A binder for this site on the NIPSNAP protein had to cover a largely hydrophobic patch, formed where helices meet strands, while also satisfying the acidic side chains scattered around it. Burying greasy surface can pay well, but burying a charge without a partner is costly. The binder was a nanobody, numbered here sequentially along its chain, as is the target. All structures and effects on binding came from a model's assessment of the interface, and none was measured.

Target sequence: MLHLMYLYKPTLRARRDLTAFWQWVSDRDKWFYGRLSMAQNKRWYIRTVGEDDYCLEHYVSFADSEALGEYCKSVVELCEGPEWSNRYIEQQDWWDIMDYRLLTDAPLPVN

Starting nanobody: EVQLVESGGGLVQAGGSLRLSCVASGIKVRLNPLAWYRQPPGNERDWVATIFMIATKYADSVKGRFTVSRDNAKNTLYLQMNSLEPEDTATYYCWDYNHGIWGQGTLVTVSS

Computed backbone of the complex, before any changes:
């Protein structure tokens, strides 16, 4: 499988009201993933140990590279829709997008 | 501070080519859905192309003639425009969907 890990840094507002923040995350995820059937095994983790660990790790998985390709195309279509602009305003209040990583299962397949 | 700066516009004859650049600061171009828009004289901004990770999408009027790309190391979004027509005359803007900001634009004039 392929895995995307998104790294988010919550804003000061998010850290001051974690109940409202996680409700917003839940509501956004229902909207964002609502038509993304190729996106599997969505997970949220909070970095808790280490210096400057106020970031969130979000994982989403895909069966193969074709499923990842369909996800990227669907995100392009979603960002062109009217609701994205409203969600973009909300997003700026709650987090900054810091990074993403594309991962695959270990061990690698042997030829 | 997030900033987008377009360049590479100019006067070109029909059938010619130009490459536009959009240099970003305060964001990384690899992280966000990014787009090119254009505003013809006296008209509203029209969507041209969008890029996100490995996916691209184009307006029907530019398919096969325009190519969007990026250079993550230079933090730059590109628009390669080929087979230009007078109807492509516009101010071209880049757009970051996650921050909702425009650049100042770069003027492309295509003469017949």
């Amino acid at each position: 499988m392929l895995h995307l890990m998104y790294l988010y840094k919550p804003t000061l507002r998010a850290r001051r009201d974690l109940t409202a923040f996680w409700q917003w995350v839940s509501d956004r995820d229902k909207w964002f993933y609502g038509r993304l059937s190729m996106a599997q095994n969505k997970r949220w983790y909070i970095r808790t140990v280490g210096e400057d660990d106020y970031c969130l790790e979000h994982y989403v998985s895909f069966a193969d590279s074709e499923a990842l390709g369909e996800y990227c195309k669907s995100v392009v279509e979603l960002c062109e829709g009217p609701e994205w602009s409203n969600r973009y305003i909300e997003q700026q209040d709650w987090w900054d997008i810091m990074d993403y990583r594309l991962l695959t299962d270990a061990p690698l397949p042997v030829n | 501070e997030v900033q987008l700066v377009e360049s590479g516009g100019g006067l070109v004859q029909a059938g010619g080519s130009l490459r536009l650049s959009c240099v970003a600061s305060g964001i990384k171009v690899r992280l966000n859905p990014l787009a090119w828009y254009r505003q013809p004289p006296g008209n509203e901004r029209d969507w041209v192309a969008t890029i996100f990770m490995i996916a691209t999408k184009y307006a029907d009027s530019v398919k096969g003639r325009f190519t969007v790309s990026r250079d993550n190391a230079k933090n730059t979004l590109y628009l390669q425009m080929n087979s230009l027509e007078p109807e492509d005359t516009a101010t071209y803007y880049c757009w970051d969907y996650n921050h909702g900001i425009w650049g100042q634009g770069t003027l492309v004039t295509v003469s017949s």

In the starting design, the binder's CDR1 loop met the target's strands, with Arg30 forming a salt bridge to Asp99 and Leu31 lying against Asp99 and Tyr100. CDR2 covered the target's helix around Cys72 and Val76, and the binder's Lys57 paired with Glu80. CDR3 reached the target's Cys79, Trp84 and Tyr88. This design was the first reference, and each variant was built on, and compared with, the best design up to that point.

N98Q+H99G, in CDR3, left the prediction essentially level, so the reference stayed. The longer Gln98 settled against the target's Gln91 and Ile97, which Asn98 had only grazed. Position 99 moved its backbone hydrogen bond from the target's Tyr88 to Gln92, and the binder's Tyr97 lost its own to Trp84. Gains and losses apparently cancelled.

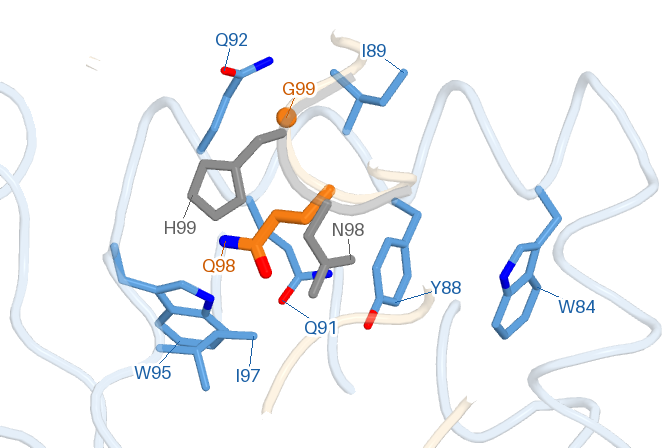
N98Q+H99G near the target's Tyr88, Gln91, Gln92 and Ile97, with old side chains in gray, new ones in orange and target residues in blue. Each close-up shows one of several predicted models, with close polar atoms joined by dashes; only those that persist from model to model count as bonds in the text.

With M53W+Y97M, the modelled interface deteriorated sharply. In CDR2, Trp53 kept the target's Leu4 and Tyr100 and added Tyr6, but gave up Cys72, as did the binder's Phe52. Met97 touched the target's Cys79 and Glu80 without tyrosine's hold on Trp84. A rigid indole may have fitted less well than flexible methionine, though either edit could have been responsible.

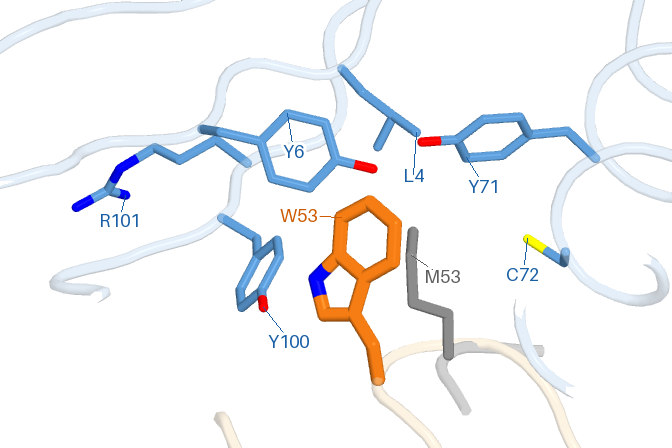
M53W beside the target's Leu4, Tyr6, Cys72 and Tyr100.

A55V+K57H, in CDR2, was disfavored by the calculation. Val55 retained the target's Cys72 but lost Lys73. His57 merely brushed Lys73, whereas lysine had lain along Val76 and paired with Glu80. Histidine is shorter and usually uncharged, so the missing salt bridge was a plausible cause.

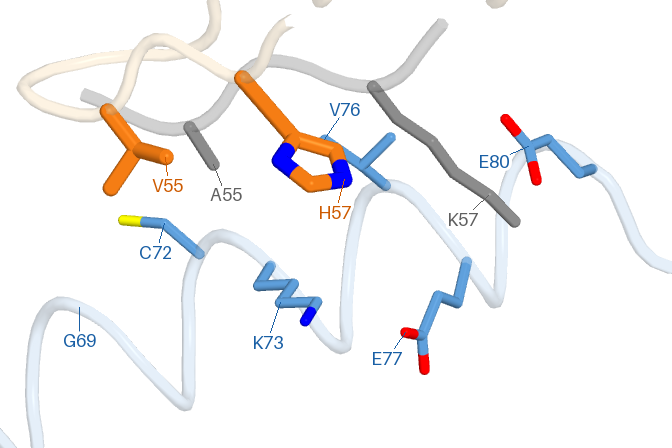
A55V+K57H near the target's Cys72, Lys73, Val76 and Glu80.

I54L+Y97N came out behind in the prediction. Leu54 added the target's Tyr100 to its Cys72 contact. Asn97 hydrogen-bonded to the target's Ser85 but left Cys79 and Trp84, and the binder's Met53 lost Leu4. A small polar group probably could not replace the broad face of a ring.

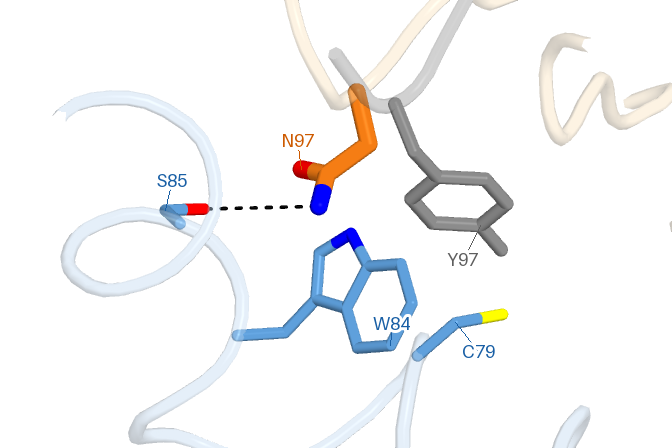
Y97N near the target's Cys79, Trp84 and Ser85, with the old binder superimposed on the new pose.

T50Y+M53A was much less likely to bind, by the model, which could not place it reliably. Thr50 had touched the target's Val76 and hydrogen-bonded to Glu80, while Met53 had reached Leu4, Cys72 and Tyr100. Crowding at one position and a cavity at the other were both possible, but there were no trustworthy new contacts to check.

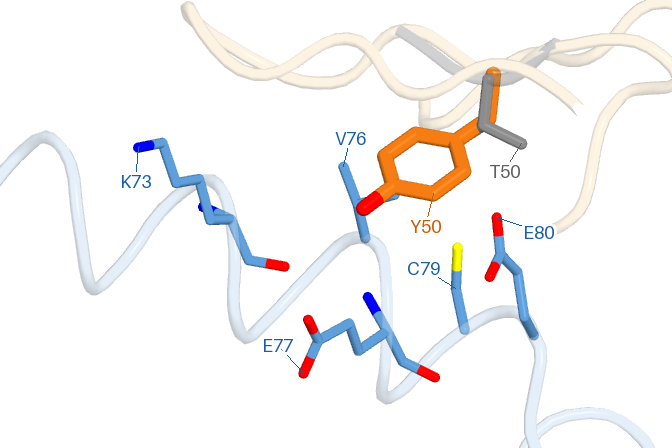
T50Y near the target's Val76 and Glu80, with the variant superimposed on the earlier design's pose.

N32H+I54V outperformed the reference in silico and replaced it. In CDR1, His32 rested on the target's Ile97, where asparagine had made no lasting contact, and the smaller Val54 still touched Cys72. The binder's Leu31 gained Ile97 and Met98, and Pro33 gained Tyr88, although Tyr97 lost its backbone bond to Trp84. Closer seating of CDR1 may have helped, but similar neighboring gains had appeared with N98Q+H99G to no benefit.

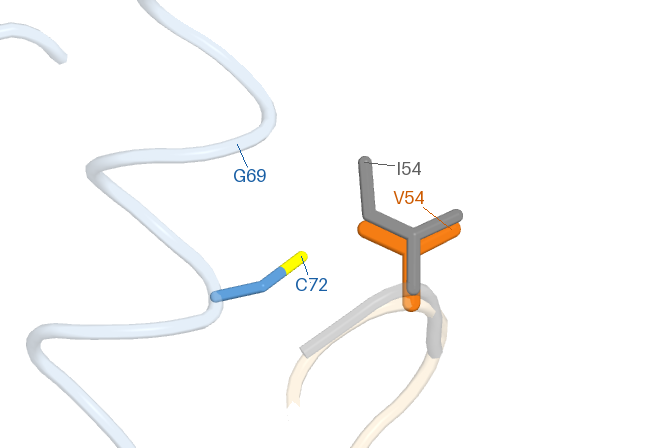
I54V beside the target's Gly69 and Cys72.

M53R+G100A underperformed this new reference in silico. Arg53 hydrogen-bonded to the target's Tyr6 and kept Cys72 and Tyr100, but lost Leu4. In CDR3, Ala100 made firmer contact with the target's Ile89 than glycine had. Putting a charge among mostly nonpolar neighbors probably cost more than these additions returned.

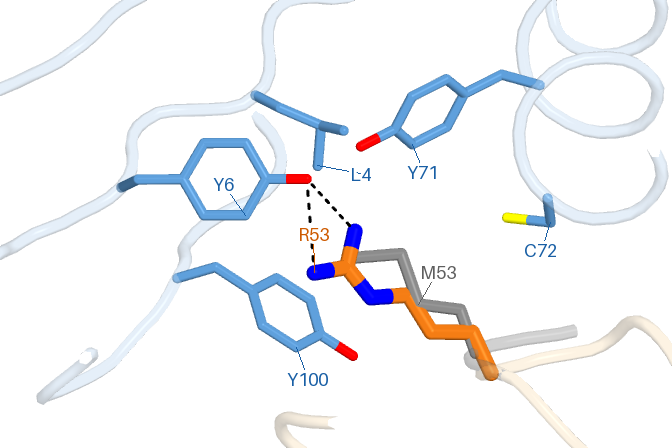
M53R among the target's Leu4, Tyr6, Cys72 and Tyr100.

With H32V+P33L, the modelled interface improved, and both edits were carried forward alongside Val54 as the reference. Leu33 kept proline's contacts with the target's Cys79 and Tyr88 and extended to Trp84. Val32 gave up histidine's contact with Ile97, and the binder's Asn98 moved from Gln91 to Tyr88. Leucine filling a hydrophobic hollow was the likeliest explanation, although the edits were not tested separately.

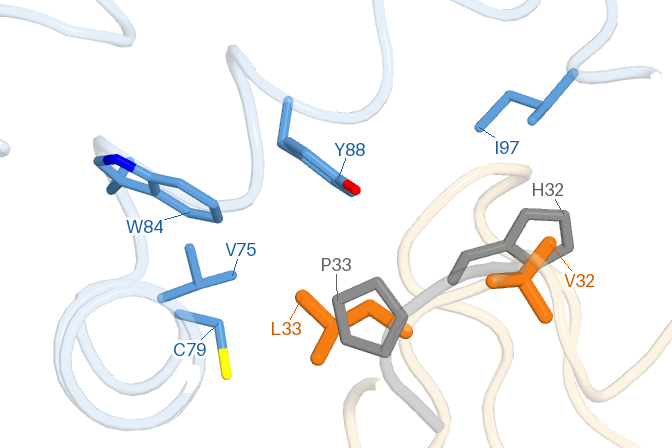
H32V+P33L near the target's Cys79, Trp84, Tyr88 and Ile97.

F52I+Y97F fell far behind in the prediction, with no dependable binding geometry. Phe52 had covered the target's Cys72 and Val75, and Tyr97 had by now come to lie against Cys79, Ser85 and Tyr88. Both edits preserved hydrophobic character, so the ring at 52, the hydroxyl at 97, or both may have mattered.

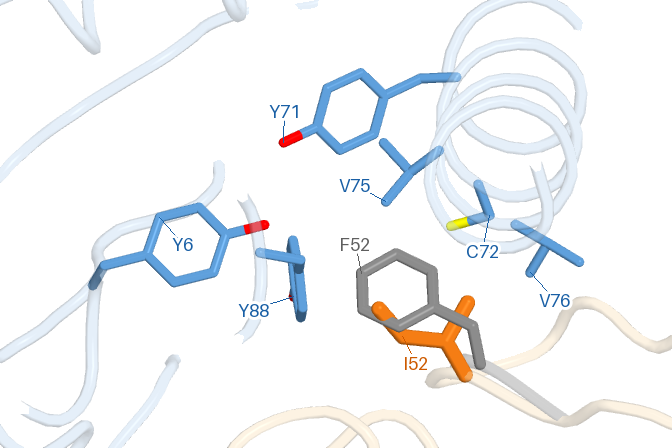
F52I near the target's Cys72, Val75 and Val76.

The calculation strongly disfavored R30F+K57F. Arg30 had paired with the target's Asp99 and hydrogen-bonded to the Tyr100 backbone, but Phe30 hardly reached either. Phe57 lay against the target's Cys72, Lys73 and Val76, abandoning Glu77 and the salt bridge to Glu80. Added greasy surface evidently did not make up for the lost charge pairs.

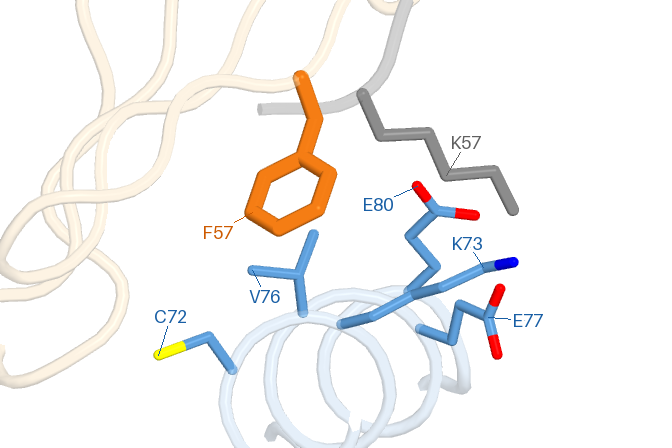
K57F beside the target's Cys72, Lys73, Val76, Glu77 and Glu80.

By the model, L33I+A55G was far less likely to bind. Neither new residue held a stable contact, so position 33 lost the target's Cys79, Trp84 and Tyr88, and position 55 lost Cys72 and Lys73. The binder's Arg30 also let go of Tyr100. Isoleucine branches closer to the backbone than leucine, and glycine has no side chain, so either could have unseated the binder.

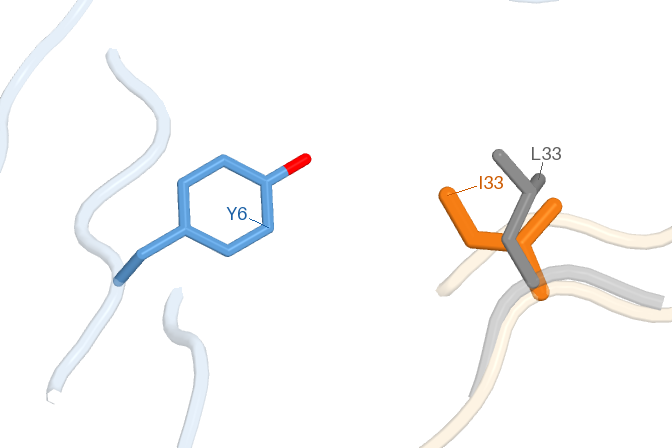
L33I with the target's Tyr6, showing the old binder superimposed on the new pose.

Y97M+N98P underperformed badly in silico. Met97 retained only the target's Cys79, and Pro98 skimmed Tyr88, where asparagine had sat firmly. The backbone bond from the binder's His99 to Gln92 also disappeared. Losing a ring and constraining the backbone may together have pulled CDR3 off its helix.

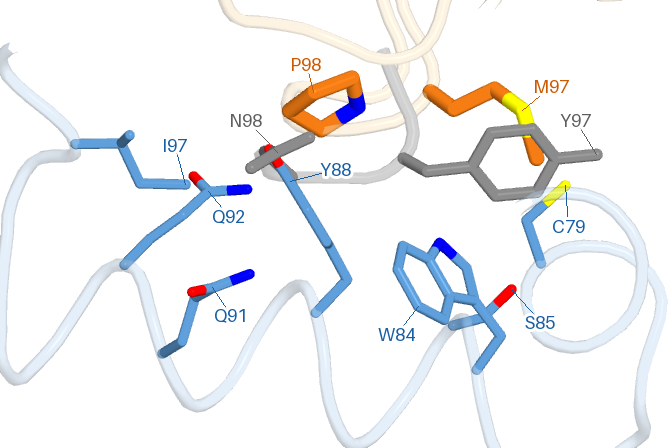
Y97M+N98P near the target's Cys79, Ser85, Tyr88 and Gln92.

For N98K+G100L, the modelled interface deteriorated greatly. Lys98 left the target's Tyr88 for Gln91 and Ile97, adding a salt bridge to Asp96 and a hydrogen bond to the Trp95 backbone, while Leu100 leaned on Ile89. The binder's Tyr97 lost Ser85, and His99 lost its bond to Gln92. Those losses hinted at a displaced loop, but the contacts did not explain so large a drop.

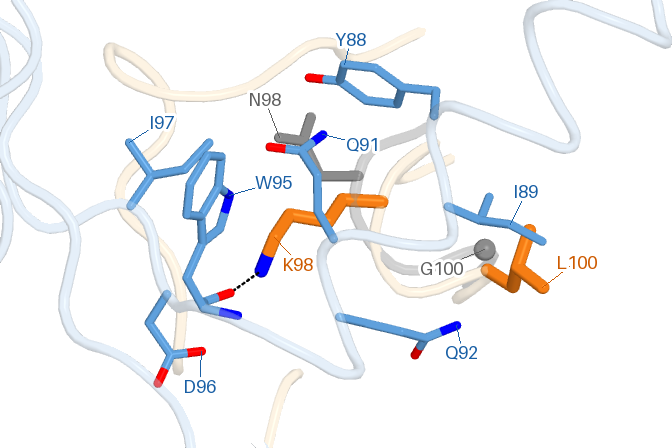
N98K+G100L near the target's Tyr88, Ile89, Gln91, Asp96 and Ile97.

L31P+L33F was heavily disfavored by the calculation. Leu31 had spanned the target's strand from Ile97 to Tyr100, whereas Pro31 made no persistent contact, and the binder's Arg30 lost its bond to the Tyr100 backbone. Phe33 kept all of leucine's partners and added the target's Val75. Detachment from the strand therefore looked like the larger problem.

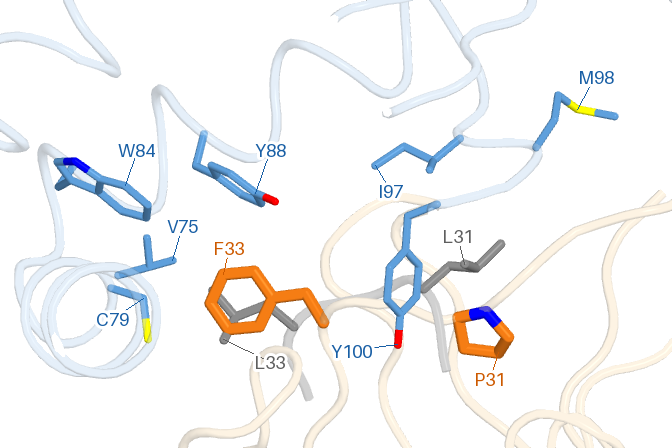
L31P+L33F near the target's Val75, Cys79, Trp84, Tyr88, Ile97 and Tyr100.

R30Y+L33F came out well behind in the prediction. Tyr30 made a backbone hydrogen bond to the target's Tyr100 but could not form the salt bridge with Asp99. Phe33 gained the target's Val75 and Val76 and lost Trp84, while CDR3 lost Ser85 and Gln92. The missing charge was a likely cause, and the bulkier ring may have contributed.

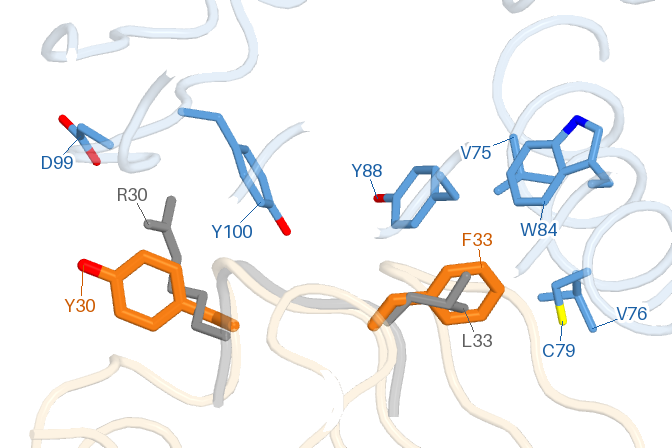
R30Y+L33F near the target's Val75, Val76, Trp84, Asp99 and Tyr100.

Y97I+N98S made binding much less likely, by the model. The binder's Ile97, like methionine in Y97M+N98P, held the target's Cys79 but not Ser85 or Tyr88, and Ser98 only brushed Tyr88 and Ile89. The smaller side chains seemed to leave this helix poorly covered.

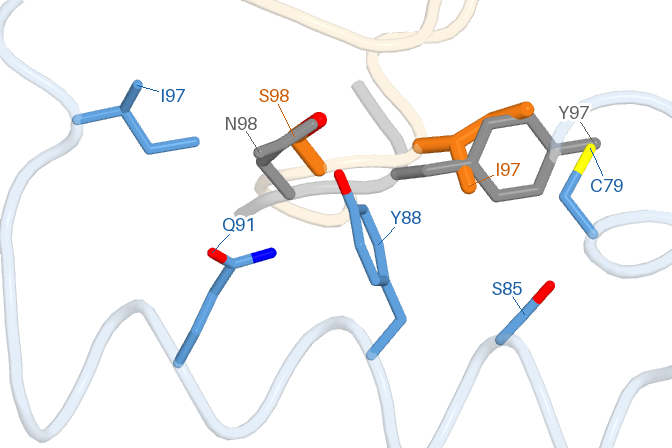
Y97I+N98S near the target's Cys79, Ser85 and Tyr88.

In silico, R30Y+M53G underperformed by a wide margin. Tyr30 lay against the target's Tyr100 with neither of arginine's polar bonds. Gly53 scarcely met the target's Cys72 and vacated the space beside Leu4, Tyr6 and Tyr100. The variant thus gave up both a charge pair and a hydrophobic anchor, and their separate costs could not be told apart.

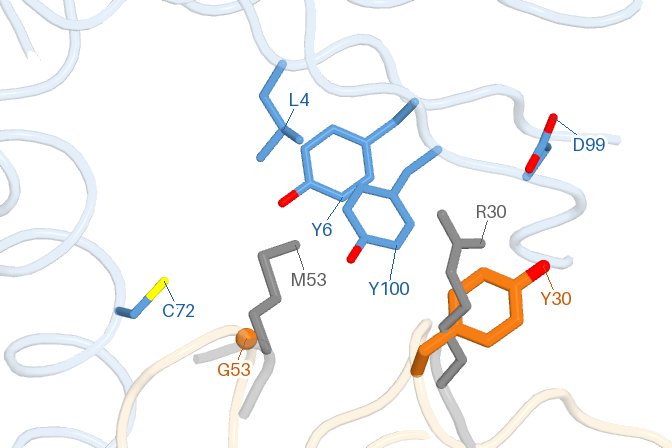
R30Y+M53G near the target's Leu4, Tyr6, Cys72, Asp99 and Tyr100.

The best design overall was the one reached with H32V+P33L, differing from the start by N32V+P33L+I54V. It came out far ahead of the starting design in the prediction, with a confidently modelled interface.

Final nanobody: EVQLVESGGGLVQAGGSLRLSCVASGIKVRLVLLAWYRQPPGNERDWVATIFMVATKYADSVKGRFTVSRDNAKNTLYLQMNSLEPEDTATYYCWDYNHGIWGQGTLVTVSS

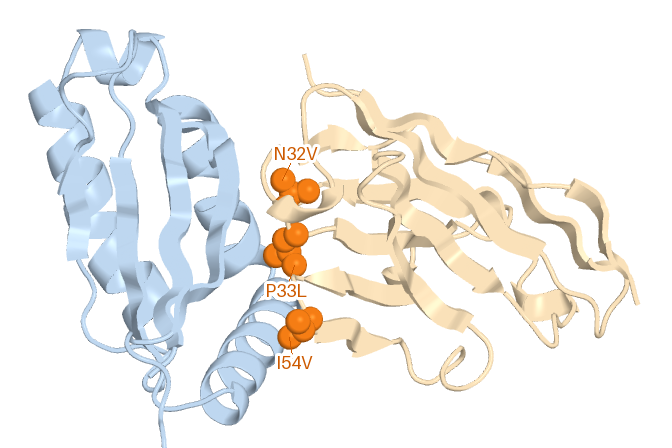
The whole final complex, with the target in pale blue, the binder in pale orange and side chains that differ from the start as orange spheres.

For this target, the predictions favored a closely fitted hydrophobic center flanked by positive charges. On the binder, that meant leucine at 31 along the target's Ile97 to Tyr100, leucine at 33 against Cys79, Trp84 and Tyr88, and flexible methionine at 53 among Leu4, Tyr6, Cys72 and Tyr100. Aromatic Phe52 and Tyr97 covered the helices, supported by the smaller Thr50, Val54, Ala55 and Asn98. Long, basic side chains at 30 and 57 answered the target's Asp99 and Glu80, while position 32 needed no direct contact.

The predictions argued against exchanging those charges for rings, replacing Tyr97, shrinking, enlarging or charging Met53, and putting proline at 31 or 98. Even close substitutes for Leu33 appeared only in disfavored variants, and new contacts rarely compensated for lost ones. Because every variant carried paired edits, these preferences remain inferences about individual positions.